The target is mitochondrial glutaredoxin-2.

Target sequence: MGKEQARKIVEEAITKDKVVVFSKTYCPYCKMAKGSLDKVGAKYVVIELDNRNDGGAIQDALAEITGARTVPRVFISGKCIGGGSETQNLEKSGQLATMVA

Starting nanobody (VHH), numbered sequentially along the chain: EVQLVESGGGLVQPGGSLRLSCAASGFTSSLDIMGWFRQAPGQEREFVALILLRGDFTDYSDSAKGRFTISRDNAKNTVYLQMNSLKPEDTGVYFCAATVEEPDEFIEESIDYWGQGTQVTVSS

Backbone model:
Amino acid sequence: MGKEQARKIVEEAITKDKVVVFSKTYCPYCKMAKGSLDKVGAKYVVIELDNRNDGGAIQDALAEITGARTVPRVFISGKCIGGGSETQNLEKSGQLATMVA
Amino acid sequence: EVQLVESGGGLVQPGGSLRLSCAASGFTSSLDIMGWFRQAPGQEREFVALILLRGDFTDYSDSAKGRFTISRDNAKNTVYLQMNSLKPEDTGVYFCAATVEEPDEFIEESIDYWGQGTQVTVSS
């Protein structure tokens, strides 16, 4: 079913790469999160949900896994750190650099 | 229940500067993104600049980059657009725009509140 497939997509992505950003290409908070990751020199994978037919199903899976359906959803080492505001707060505190190192 | 009031428009010569203000009032705690659109006669409204209210981030259209700066004063619930090096192509009505929590996109169709607009005319 699409629900089980979407969950597998999320789990495989966050297991395969250390830093994963579930995003939409025009989302300002997504751009803010990517900016914070860029500033700390992170290597990260972006999954642009607006470029996929299963984007909505993936968002539903993210809501079940993380408690929030909104983008961005940022994962480091398999754990959701939150969205754009949380990512920037970690960047400004210096914690983001440590987490992605 | 949010009202947006623009000010600061006017007539200016090419190369001049203007500073637009947008004061938000009412139930402003729900606002997430504020910004500016503009509309020339016979044209659609076009994006100019945005500022995130829950973060430190601004973005600009290609035509605004390097010349315009958006900023905010949270104590006054006011957003500003500093416009430098103005060109005749910048002529139009400038609208303050605001969205409620976590819109996916800052486009005309996602805007929840509009100001009534302020005229900017750049003419030699």

All structures and binding outcomes here are computed predictions, and none has been checked by experiment.

## Variant 1: L53I, F57D, E105V

With L53I and F57D in CDR2 and E105V in CDR3, predicted binding is greatly reduced relative to the starting design, which remains the reference. Originally, binder Phe57 rests against target Pro28, Lys31 and Met32, Glu105 lies against target Tyr26, and Leu53 grazes target Tyr29. The variant cannot be placed reliably. A carboxylate probably suits Phe57's largely nonpolar patch poorly, though no substitution is isolated.

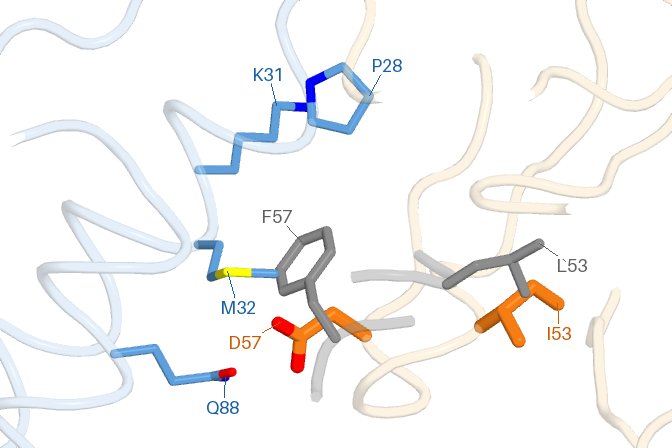
F57D and L53I near target Pro28, Lys31, Met32 and Gln88, with old side chains gray, new ones orange and target residues blue. Here and below, any dashes link polar atoms that lie close in one sampled model; the discussion ignores those that don't recur across predictions.

## Variant 2: G55Y, D56N, F57P

The CDR2 substitutions G55Y, D56N and F57P underperform badly in silico, leaving no dependable pose. In the reference, Gly55 skims target Met32 and Gln88, while Asp56 makes a backbone hydrogen bond to target Gln88 and a salt bridge with target Lys92. Added bulk, lost charge or the exchange of an aromatic ring for rigid proline could each be responsible.

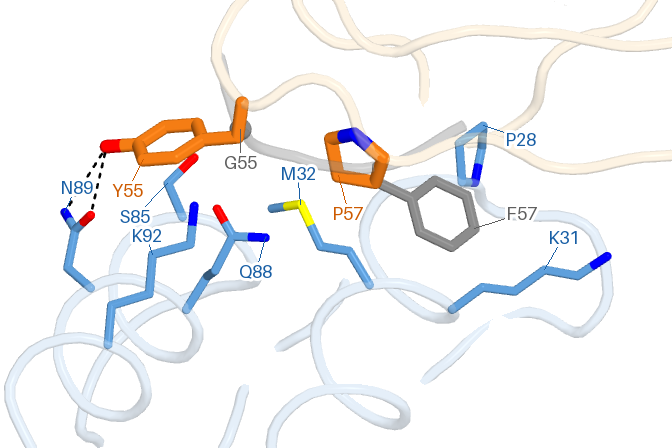
F57P and G55Y, with target residues including Pro28, Met32, Gln88 and Lys92.

## Variant 3: F57I

F57I alone is expected to give a much weaker binder. No convincing complex emerges. Isoleucine is still hydrophobic, which suggests that covering target Pro28, Lys31 and Met32 takes the reach and flat face of a ring.

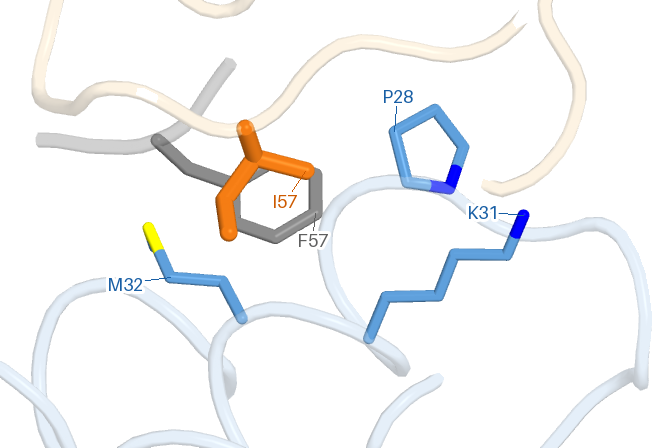
F57I beside target Pro28, Lys31 and Met32.

## Variant 4: L52M, G55S, E105N

The modelled interface deteriorates sharply with L52M, G55S and E105N. In CDR2, Met52 retains leucine's contacts with target Pro28, Tyr29 and Met32, and Ser55 stays peripheral. Binder Asn105 adds hydrogen bonds to the backbone of target Tyr26 and Cys27. However, target Tyr29 loses its bonds to the binder backbone at Asp32 and Arg54 and its packing with binder Ile33, which may outweigh the gains.

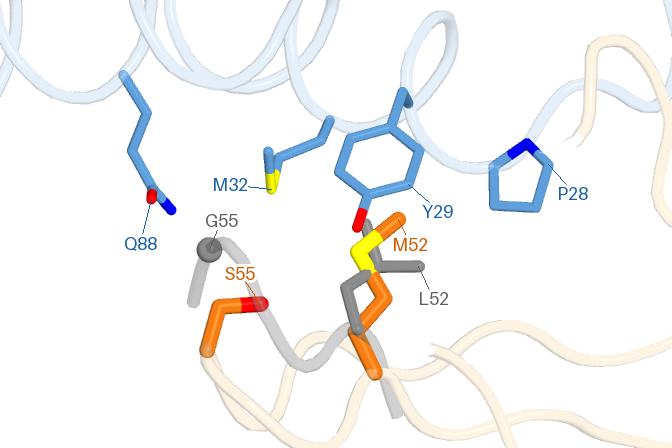
L52M and G55S near target Pro28, Tyr29, Met32 and Gln88.

## Variant 5: D32N

D32N, in CDR1, improves predicted binding and becomes the reference. Like aspartate, asparagine hydrogen-bonds to target Tyr29 and lies against it. Binder Glu102 trades a hydrogen bond to target Thr70 for contact with that tyrosine, and binder Ile33 loses target Pro28. A neutral amide may be easier to bury beside an aromatic ring than a carboxylate.

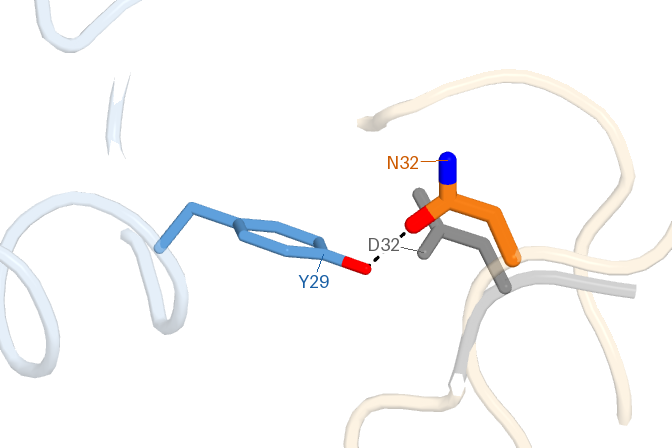
D32N beside target Tyr29.

## Variant 6: E105R, I111V

Adding E105R and I111V in CDR3 gives a variant that outperforms the reference in silico, and both are carried forward. Binder Arg105 lies against target Tyr26, as glutamate does, while position 111 has no lasting contact before or after. Arginine often pairs well with aromatic rings, making it the likelier contributor, but the two substitutions are not separated.

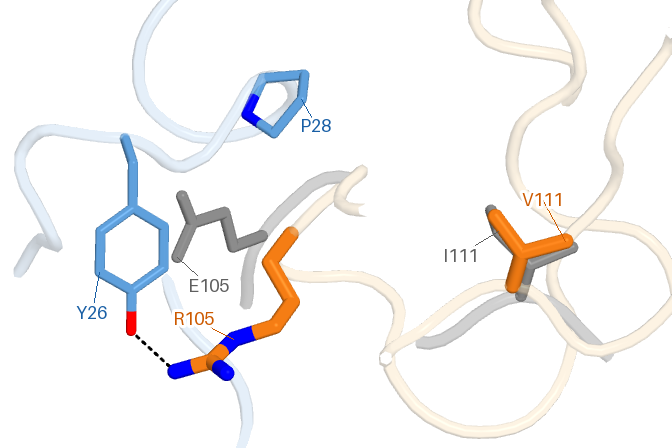
E105R and I111V, with target Tyr26 and Pro28.

## Variant 7: E102G

Predicted binding is essentially unchanged by E102G, so the reference stands. By this stage binder Glu102, in CDR3, holds no persistent target contact, and glycine makes none either.

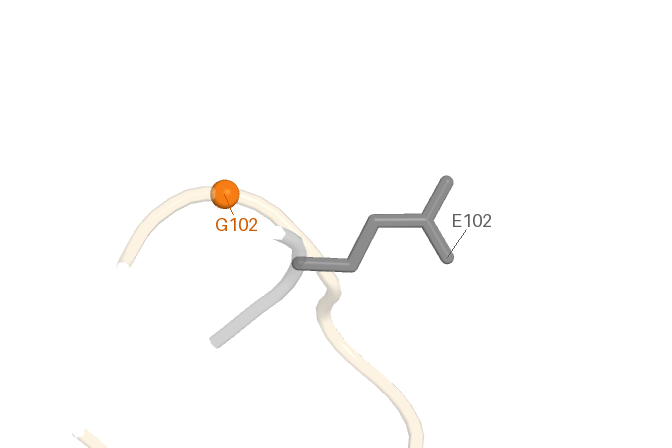
E102G, with no target residue near enough to draw.

## Variant 8: G55L, F57T, P103L

Together, G55L, F57T and P103L greatly reduce predicted binding, and the pose becomes uncertain. Binder Gly55 and Pro103 are marginal contacts in the reference, the latter brushing target Tyr29 and Thr70. Given the F57I result, replacing the ring with small, branched threonine could suffice to explain the loss.

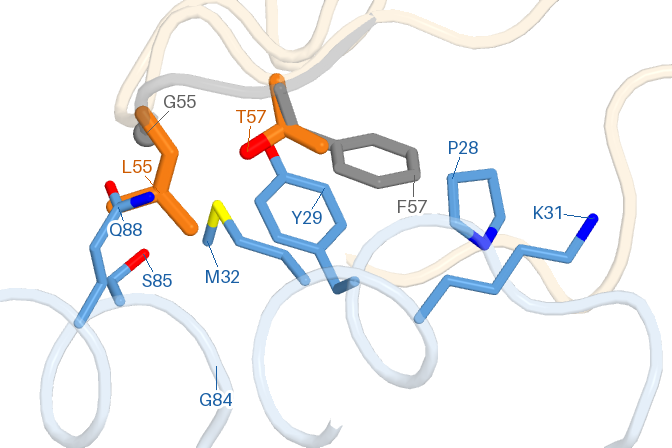
F57T and G55L laid onto the reference pose, near target Pro28, Tyr29, Met32 and Gln88.

## Variant 9: I33R, D56R, F57L

A far weaker binder is expected from I33R, D56R and F57L, with no trustworthy placement on the target. Binder Ile33 normally offers target Tyr29 a nonpolar surface, and Asp56 pairs with target Lys92. The arginines would put charge into the first contact and repulsion into the second, plausibly compounding the loss of the ring at 57.

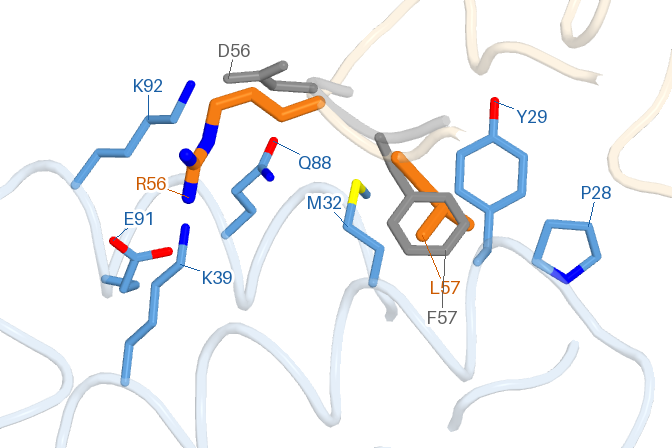
F57L and D56R superimposed on the reference pose, near target Pro28, Met32, Gln88 and Lys92.

## Variant 10: N32D, P103L, R105E

The combination of N32D, P103L and R105E underperforms in silico. Binder Asp32 keeps the backbone hydrogen bond to target Tyr29, Glu105 still meets target Tyr26, and Leu103 loses proline's faint contacts. These small differences explain little, although two previously replaced acidic residues are back.

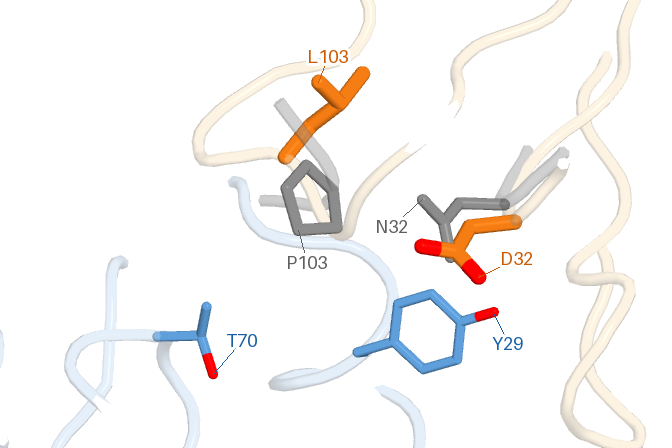
N32D and P103L near target Tyr29 and Thr70.

## Variant 11: N32D, R105E

With just N32D and R105E, predicted binding is reduced, so a decline does not require P103L. Binder Asp32 actually adds hydrogen bonding and packing with target Tyr29, and Glu105 stays against target Tyr26. The cost may therefore lie in negative charge beside these tyrosines, since neither position loses its partner.

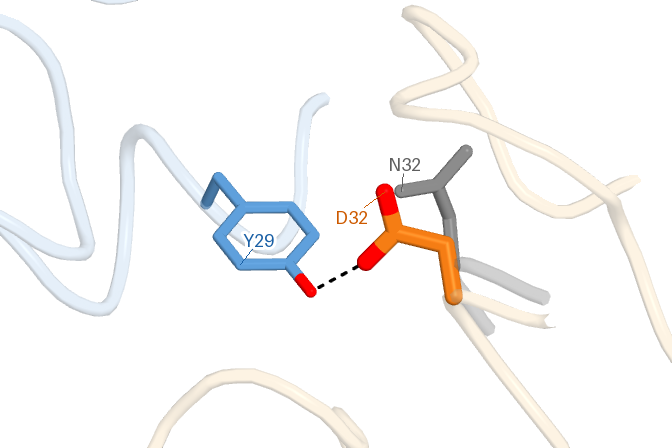
N32D next to target Tyr29.

## Variant 12: E101L

E101L performs on a par with the reference in silico and is not adopted. Neither side chain at this CDR3 position consistently reaches the target, so the added hydrophobic surface apparently has nothing to cover.

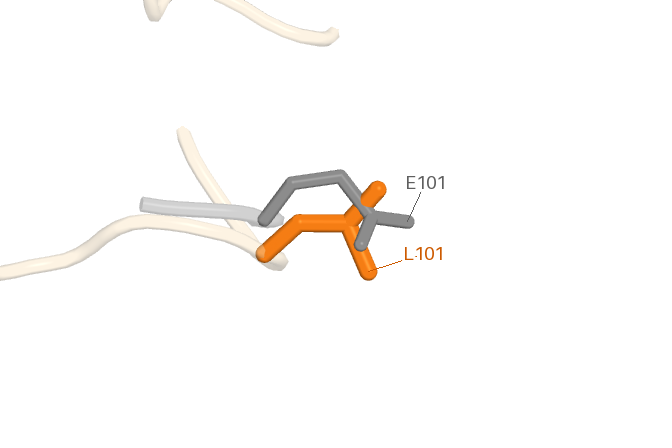
E101L, with no target residue within drawing range.

## Variant 13: L50W, L52I

Under L50W and L52I, both in CDR2, the modelled interface deteriorates severely. Both positions keep their partners: target Pro28 for 50, and target Pro28, Tyr29 and Met32 for 52. Yet binder Asn32 and Arg54 lose their backbone hydrogen bonds to target Tyr29, and Arg54 packs against target Met32 instead. The altered shapes may disturb how the loops sit around the tyrosine.

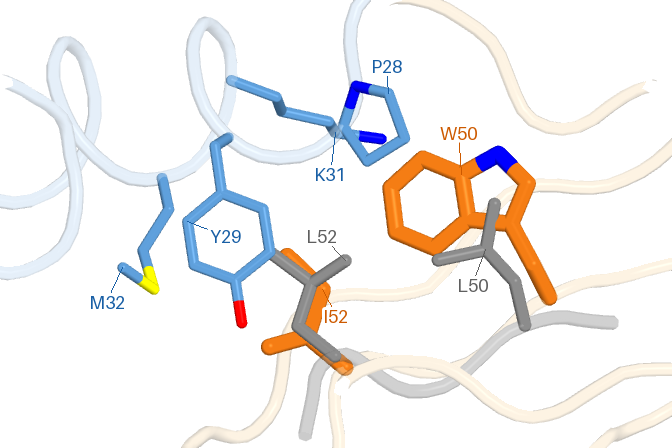
L52I and L50W beside target Pro28, Tyr29, Lys31 and Met32.

## Variant 14: N32D, G55P, R105E

The variant carrying N32D, G55P and R105E is expected to be a weaker binder. Binder Pro55 gains packing with target Tyr29 and Met32, and CDR3 gains hydrogen bonds. Against that, binder residues 32 and 54 lose their backbone bonds to target Tyr29, and Glu105 sits near the like-charged target Asp50. The two reversions already reduce predicted binding, so proline's own effect is unclear.

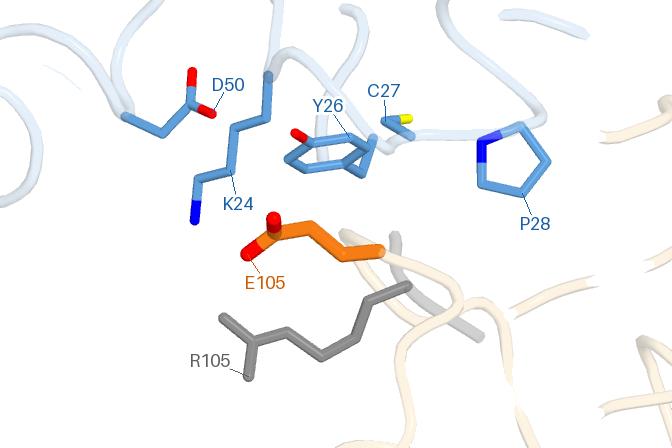
R105E among target Lys24, Tyr26, Cys27, Pro28 and Asp50.

## Variant 15: F57L

Predicted binding is steeply reduced by F57L alone. Leucine still touches target Lys31 and Met32 but no longer reaches target Pro28. Alongside F57I, this suggests that these aliphatic side chains cannot span the patch as phenylalanine does.

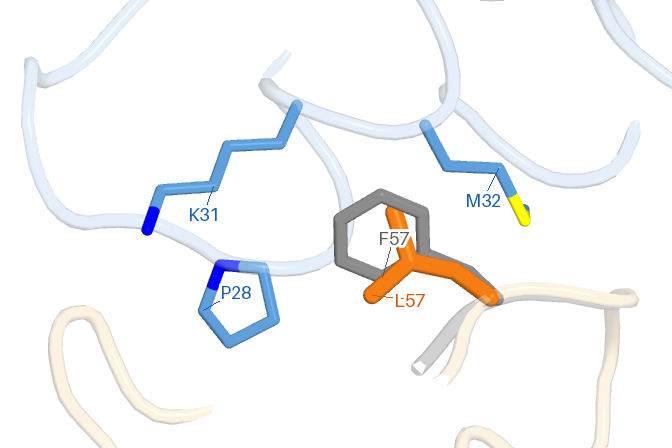
F57L with target Pro28, Lys31 and Met32.

## Variant 16: R54L, F57Y, D104S

R54L, F57Y and D104S together underperform the reference in silico. Binder Leu54 preserves the hydrogen bonds to target Tyr29 and Ser85, which come from its backbone, and Tyr57 keeps phenylalanine's partners. In CDR3, Ser104 gives up aspartate's salt bridge with target Lys24 and its contact with target Cys27. That is the most visible loss, though it is not tested alone.

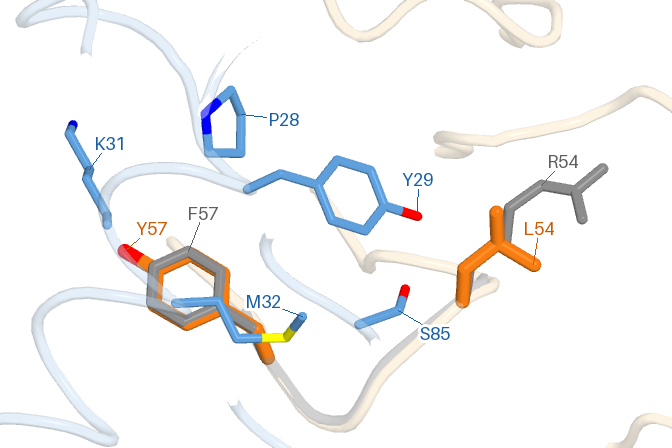
R54L and F57Y near target Pro28, Tyr29, Lys31, Met32 and Ser85.

## Variant 17: L50W, R105L

Pairing L50W with R105L reduces predicted binding drastically, and no credible pose is found. In the reference, Leu50 meets target Pro28 and Arg105 meets target Tyr26. Both variants containing Trp50 fare very poorly, hinting that it is too bulky, but each carries a second substitution.

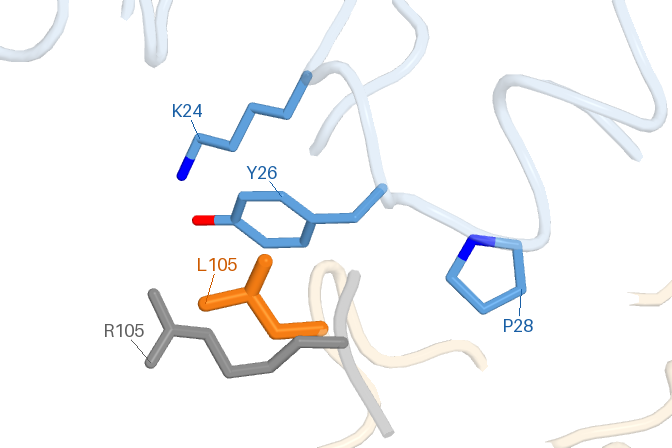
R105L near target Lys24, Tyr26 and Pro28.

## Variant 18: E102G, P103T, D112K

With E102G, P103T and D112K in CDR3, the modelled interface improves, and all three enter the reference. Contacts do not explain this: binder Gly102 only brushes target Thr70, and Thr103 and Lys112 have no stable partner. E102G alone makes no clear difference, so the gain presumably involves the others, perhaps through loop flexibility or reduced negative charge.

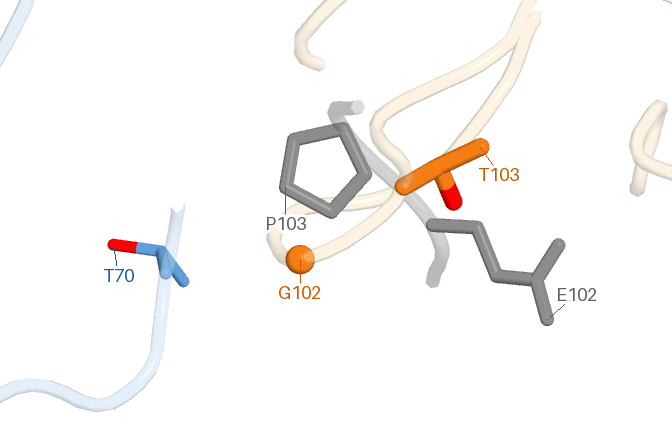
E102G and P103T near target Thr70.

## Variant 19: L52P, G102A

L52P with G102A is expected to make a weaker binder. Binder Pro52 keeps target Tyr29 and Met32 but loses target Pro28, and Arg54 loses its backbone bond to target Ser85. Binder Ala102 is as peripheral as glycine, so the short, constrained proline is the likelier cause.

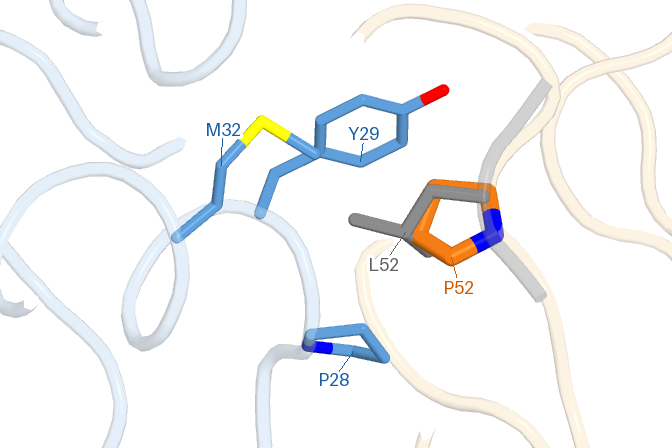
L52P beside target Pro28, Tyr29 and Met32.

## Final design

The best design is variant 18, which carries D32N, E102G, P103T, E105R, I111V and D112K. It far outperforms the starting nanobody in silico, and its interface is predicted with confidence.

Final sequence: EVQLVESGGGLVQPGGSLRLSCAASGFTSSLNIMGWFRQAPGQEREFVALILLRGDFTDYSDSAKGRFTISRDNAKNTVYLQMNSLKPEDTGVYFCAATVEGTDRFIEESVKYWGQGTQVTVSS

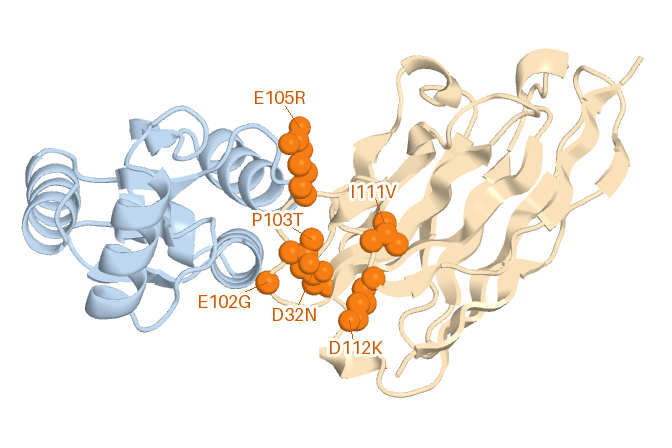
The whole final complex, with the target pale blue, the binder pale orange and side chains that differ from the start as orange spheres.

## What this target wants from a binder

The predictions favor a close nonpolar fit over target Pro28, Tyr29 and Met32, supplied by binder Ile33, Leu50, Leu52 and Phe57. Evidence is strongest for phenylalanine at 57, where either isoleucine or leucine alone is very costly. Tyrosine keeps the contacts but is untested alone. Target Tyr29 also takes backbone hydrogen bonds from binder residues 32, 53 and 54, so loop shape appears to matter.

Around this core, the favored models pair binder Asp56, Asp59 and Asp104 with target Lys92, Lys31 and Lys24, respectively. Beside the target's tyrosines, they prefer neutral asparagine at binder position 32 and, less certainly, arginine at 105. Binder positions 101 and 102 tolerate the single substitutions tried.

The predictions argue against losing the ring at 57 or restoring the acids at 32 and 105. On the weaker evidence of combined substitutions, they also discourage tryptophan at 50, replacing Leu52, and removing the aspartates that pair with target lysines.